Scientist: A phenylalanine on a loop, beside a hydrophobic stretch of helix, marks this site on a DUF2505 domain-containing protein from Nocardia.

The target sequence is: MATPLAYTAHYAHPADAVRAALADEQYWKARIDEVGGPGARLVSFAADGDRLRAEMVQTIPASELPAAITSVRPGDLIIPRTETYEGLSGVFEAHVQDAPAKVRGTVTMTGDATSSQAVVDGSVEVSVPLFGRKIEAVVAEKLLELLAAETEFTNEWIAKH

The starting minibinder, 63 residues long, is: GLSKAQRRARRARVIIAFLGVVAYYYKEVVEKNPSEEAFKKIIELANAMFKYVDEQEAITAAE

This is the structural model for those sequences.
Amino acid sequence: MATPLAYTAHYAHPADAVRAALADEQYWKARIDEVGGPGARLVSFAADGDRLRAEMVQTIPASELPAAITSVRPGDLIIPRTETYEGLSGVFEAHVQDAPAKVRGTVTMTGDATSSQAVVDGSVEVSVPLFGRKIEAVVAEKLLELLAAETEFTNEWIAKH
Amino acid sequence: GLSKAQRRARRARVIIAFLGVVAYYYKEVVEKNPSEEAFKKIIELANAMFKYVDEQEAITAAE
Repeated sequence: MATPLAYTAHYAHPADAVRAALADEQYWKARIDEVGGPGARLVSFAADGDRLRAEMVQTIPASELPAAITSVRPGDLIIPRTETYEGLSGVFEAHVQDAPAKVRGTVTMTGDATSSQAVVDGSVEVSVPLFGRKIEAVVAEKLLELLAAETEFTNEWIAKH
Repeated sequence: GLSKAQRRARRARVIIAFLGVVAYYYKEVVEKNPSEEAFKKIIELANAMFKYVDEQEAITAAE
């Protein structure tokens, strides 16, 4: 069972401009620097025709984690993430390394000459009995905040480049 | 300094990490070696997590 993740990114740029940003390796590096947090990095980027794939790792340093967490699981938390696009359609997945918590979904971009949107339709799965659903709901809510930060960054990136 | 959006994103990442650790503890401890002590511990972790979430939501709301 999984909890739906529904989000719509609104861009002040045509869909083709957004897609061109996704095809630019510097966009991914800059996004990771601004929104990904300390320790985040681009693992690989490849583009071939209308297809592209970006693999990244987000890291939450132990120094940023509450003591309740580090007493149970010392060390940094690692979140591998992959995004793949073909044209104006994409898929993404991410998970917490060594934990039964993951997210996946699709992205569909549409728009006109001045603006566009990317519709994210995904799911959050936390495989824990009793309170897994409650955890999934909070994760989905916080993912919306992260997606919103990425949307804001992307709008600004395109305006400057 | 971090922008307001960056601070909110940072708080959201930490909340997600906390939730991931609770899921980790279930999988690696409770599921593998069930006991009254393990169940008490994961309940304690879940309660601490939800309290932490409430505190961070309050910070976000004050911004």

How are its variants judged?

Colleague: Structures and outcomes alike are computed, with each substitution's effect inferred from a predicted interface rather than measured. Each variant is built on the best design so far and compared with it.

Scientist: What do F50Q and E57Q do together in the binder's second helix?

Colleague: F50 touches target K134, while E57 forms a salt bridge with target K142 near the like charges of E141 and E145. The variant underperforms in silico. Neither glutamine holds a steady contact, which may loosen this helix, though the pair alone cannot show which is responsible.

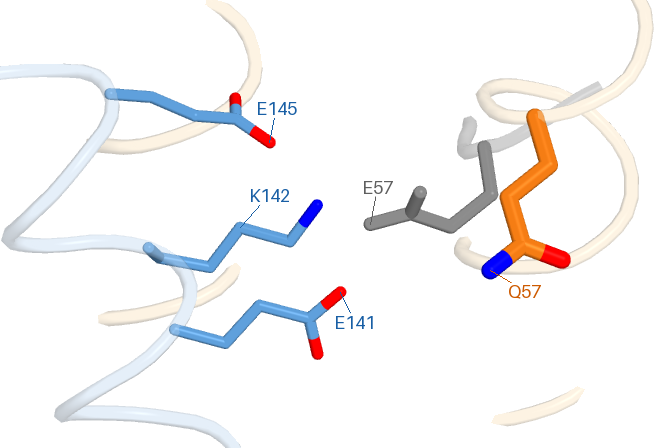
E57Q is shown near target E141, K142 and E145, with the old side chain gray, the new one orange and target residues blue. Throughout, dashed lines are the polar contacts of just the one model drawn; a bond that most other predictions lack is treated as absent in the text.

Scientist: What about A17V, in the first helix?

Colleague: A17 lies against target I60 and L77. The substitution is expected to hurt badly. The binder can no longer be placed reliably, perhaps because a branched side chain overfills that space.

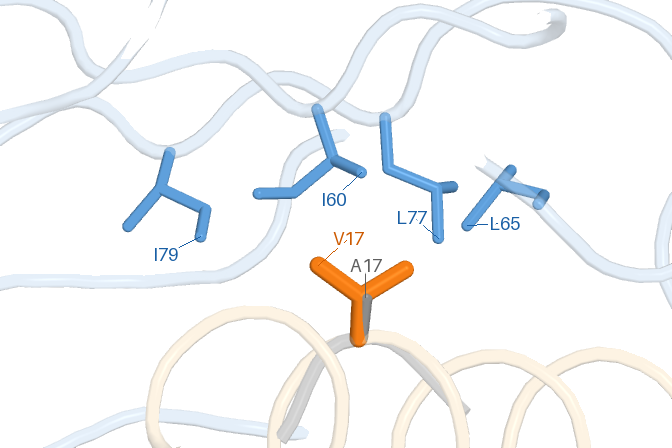
A17V is shown with target I60, L65, L77 and I79.

Scientist: And R13V with V53Y, one in each helix?

Colleague: R13 hydrogen-bonds to the backbone of target V35 and touches G36 and L146, while V53 meets target V138. This pair underperforms in silico. V13 contacts target I60 and L146 without the hydrogen bond, and Y53 touches target V138 and K142 and hydrogen-bonds to E141. Either the lost backbone bond or the added bulk could be the cost.

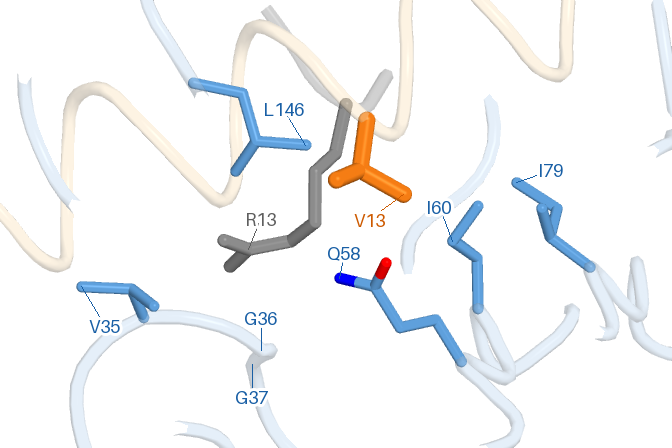
R13V is shown with target V35, G36, I60 and L146.

Scientist: How does L45K fare?

Colleague: L45, in the second helix, rests on target V72. Lysine underperforms by a wide margin in silico. No dependable binding arrangement emerges, plausibly because a charge suits this nonpolar patch poorly.

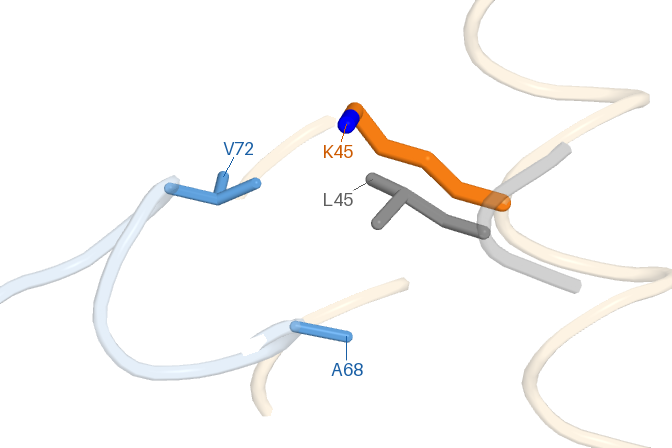
L45K is shown beside target A68 and V72.

Scientist: What does I15L do?

Colleague: I15, in the first helix, lies along target K142. The substitution is expected to hurt. Leucine keeps that contact, but binder A12, A17 and V22 lose touch with target L146, I60 and I135, respectively. The different branching may shift how the helix sits.

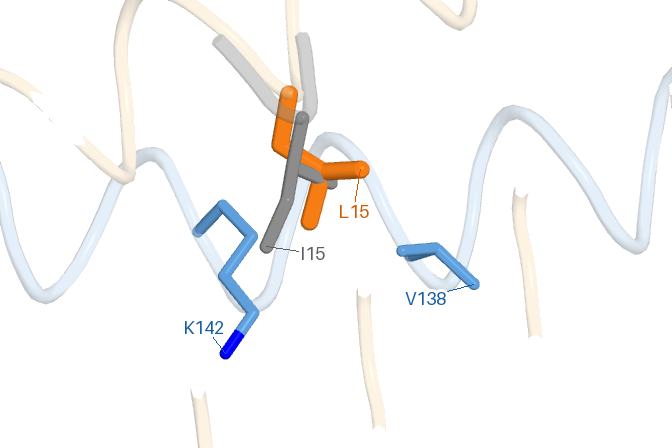
I15L is shown with target V138 and K142.

Scientist: And F18R together with I42N?

Colleague: F18, in the first helix, covers target P66 and I69, and I42, in the second, meets the target's loop phenylalanine, F131. In silico, the variant underperforms severely. Its placement is uncertain. Making two hydrophobic contacts polar is a likely cause, but their effects cannot be separated here.

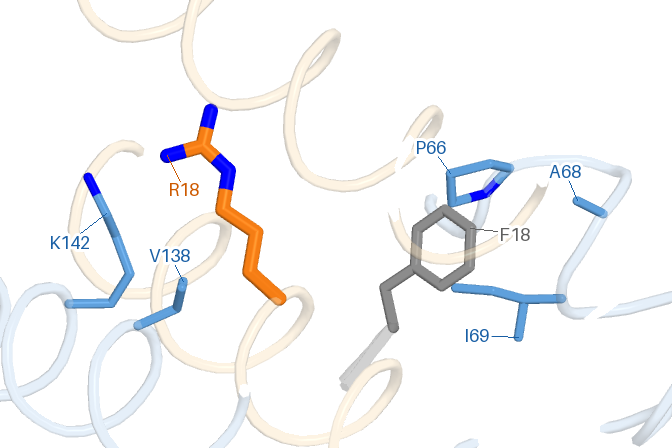
F18R, with the variant laid onto the earlier design's pose, is shown near target P66, A68 and I69.

Scientist: What happens with Y24W?

Colleague: Y24, late in the first helix, touches target R73 and D98. Tryptophan outperforms it in silico, making this the best design so far. It keeps both contacts and adds target A99, so the larger ring probably covers that loop better.

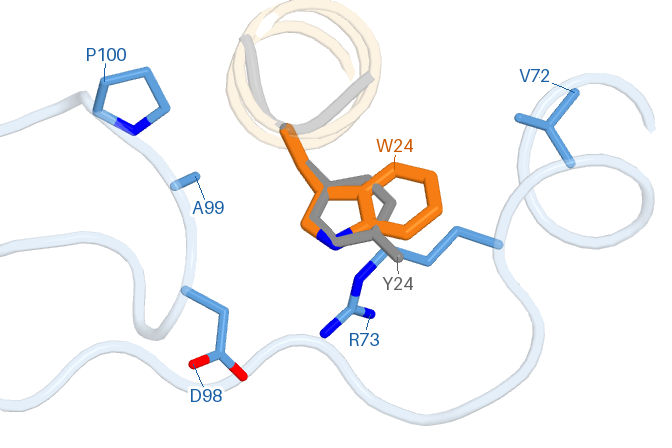
Y24W is shown with target R73, D98 and A99.

Scientist: And Y25I, next door?

Colleague: Y25 sits against target V72. The substitution is expected to hurt greatly. Isoleucine still reaches V72, but binder L45 no longer does. The tyrosine may support the fit of both helices there, although the contacts hardly explain so large a drop.

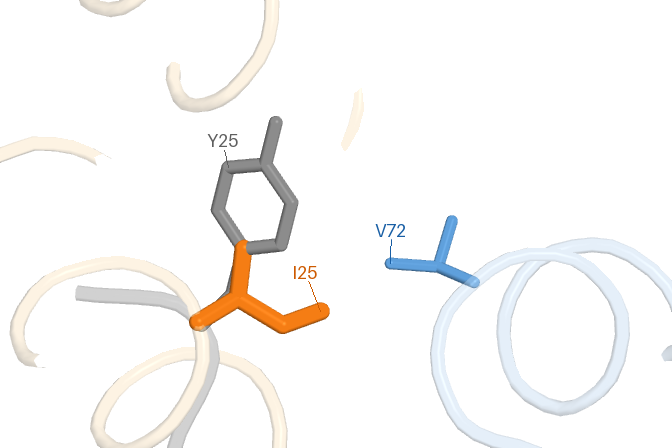
Y25I is shown beside target V72.

Scientist: What about V22F?

Colleague: V22, in the first helix, contacts target I135. Phenylalanine underperforms in silico. It meets target F131 instead, while binder A17 loses target I60 and binder W24 loses target D98. The ring may nudge the helix out of position.

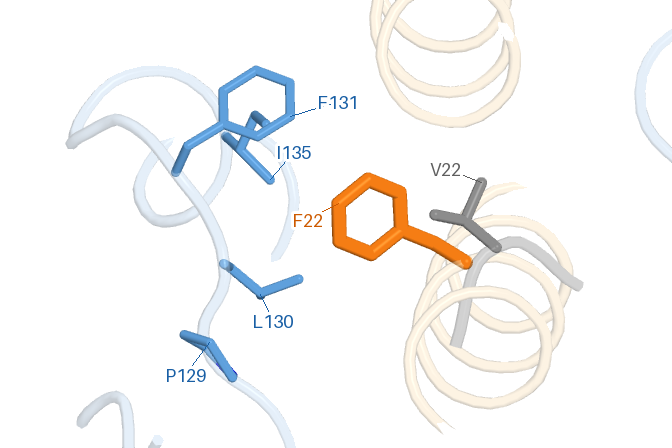
V22F is shown with target F131 and I135.

Scientist: How does L19V compare?

Colleague: L19, midway along the first helix, touches target I135, V138 and V139. This variant far outperforms the best design so far in silico and replaces it. Valine keeps target I135 and V139 and trades V138 for V126. A shorter hydrophobic side chain may let the helix settle more snugly.

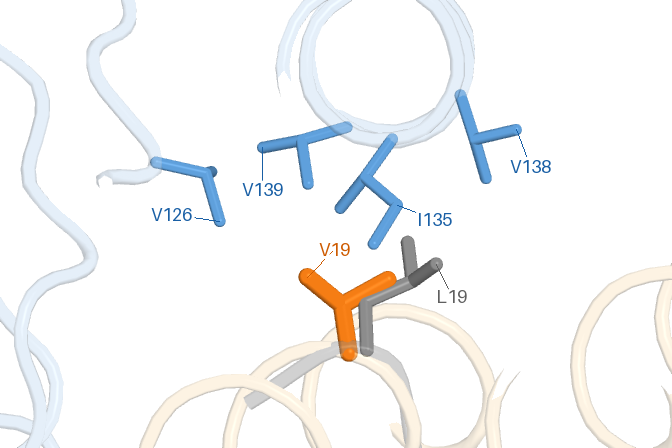
L19V is shown among target V126, I135, V138 and V139.

Scientist: What does R13V do alone?

Colleague: Here R13 hydrogen-bonds to the backbone of target V35 and G36 and touches G36, Q58 and L146. The variant comes out level in silico, so arginine stays. Valine contacts target P38, Q58, I60 and L146, perhaps offsetting the lost bonds. That points toward V53Y as the liability in the earlier pair, though the surrounding design differs.

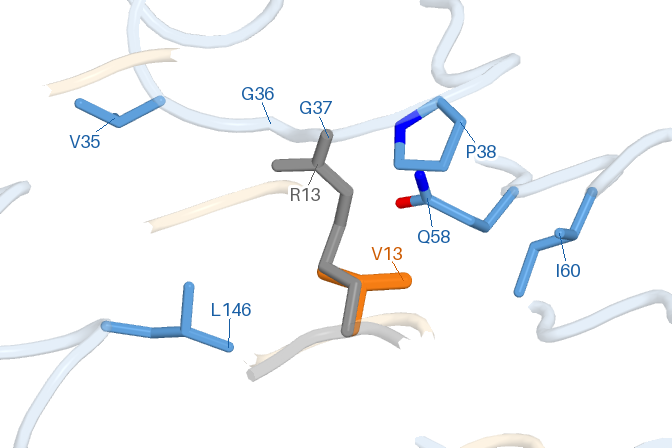
R13V is shown with target P38, Q58, I60 and L146.

Scientist: And A5R with I42Y?

Colleague: A5, early in the first helix, has no steady target contact, and I42 now only grazes target V128. Together the substitutions are expected to help, and both are carried forward. R5 touches target A149 and forms salt bridges with E34, E152 and E156. Y42 lies against target V128, P129 and F131 and hydrogen-bonds to the P129 backbone. Charge pairing, fuller loop coverage or both could explain the gain.

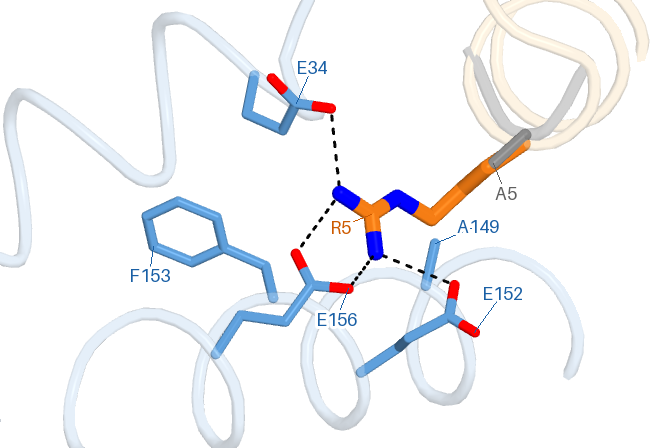
A5R is shown with target E34, A149, E152 and E156.

Scientist: What about R13H and E28H, both in the first helix?

Colleague: R13 still bonds to the backbone of target V35 and G36, while E28 just brushes target D98. The pair is expected to make little difference and is not kept. H13 preserves those bonds and adds one to target Q58, and H28 bonds to the backbone of target D98. However, binder Q6 loses its hydrogen bonds to target E34, possibly cancelling any benefit.

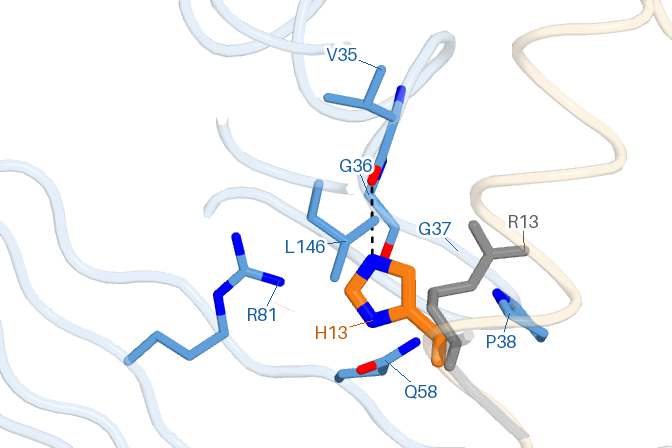
R13H is shown with target V35, G36, G37 and Q58.

Scientist: How does V21A fare?

Colleague: V21, in the first helix, meets target I69, R73 and L77. Alanine roughly matches it in silico, and valine stays. Only the I69 contact remains, suggesting that the others contribute little.

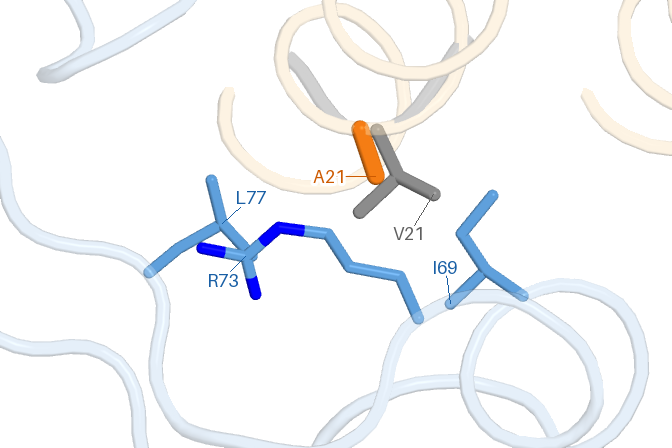
V21A is shown with target I69, R73 and L77.

Scientist: And E57Q by itself?

Colleague: E57 pairs with target K142 but sits near the acidic E141 and E145. The predicted effect is neutral, so glutamate remains. Glutamine hydrogen-bonds to target E141, and relief from repulsion may balance the lost salt bridge. F50Q thus looks the likelier problem in the first variant, although that has a different background.

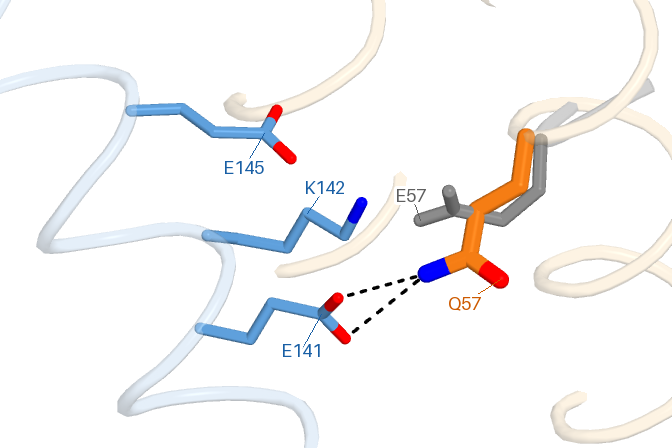
E57Q is shown with target E141, K142 and E145.

Scientist: What does F18G do?

Colleague: F18 now leans on target I69. Glycine performs about equally in silico and is not adopted. It scarcely reaches I69, so the ring appears dispensable here. The earlier drop with F18R and I42N may therefore reflect the introduced arginine or the change at 42 more than the missing ring.

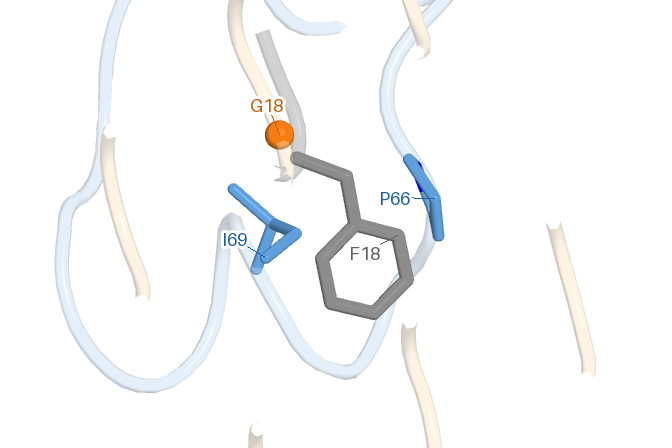
F18G is shown beside target P66 and I69.

Scientist: Which design is best overall?

Colleague: The one carrying A5R, L19V, Y24W and I42Y. It far outperforms the start in silico, and its interface is predicted with confidence.

Its sequence is: GLSKRQRRARRARVIIAFVGVVAWYYKEVVEKNPSEEAFKKYIELANAMFKYVDEQEAITAAE

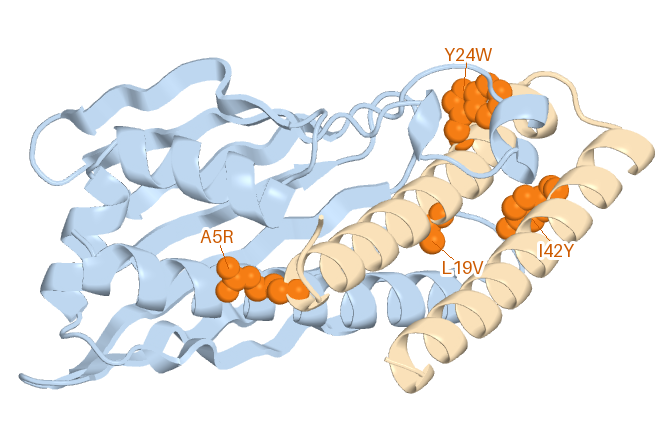
The final complex is shown with the target pale blue, the binder pale orange and the side chains that differ from the start as orange spheres.

Scientist: So what does this target want from a binder?

Colleague: The predictions favor a closely fitted hydrophobic face on the first helix: alanine at 17 against target I60 and L77, valine at 19 against target I135 and V139, isoleucine at 15 and a compact residue at 22. Aromatics suit its far end, with tryptophan at 24 by target R73 and D98, and tyrosine at 25 sharing target V72 with binder L45.

They also favor, as a pair, arginine at 5 by the target's acidic cluster and tyrosine at 42 on its F131 loop, and probably phenylalanine at 50. Binder positions 13, 18, 21 and 57 tolerate the single substitutions tried. The predictions argue against extra bulk at 17 or 22, lysine at 45, isoleucine at 25, polar residues at 18 and 42 together and, less certainly, tyrosine at 53.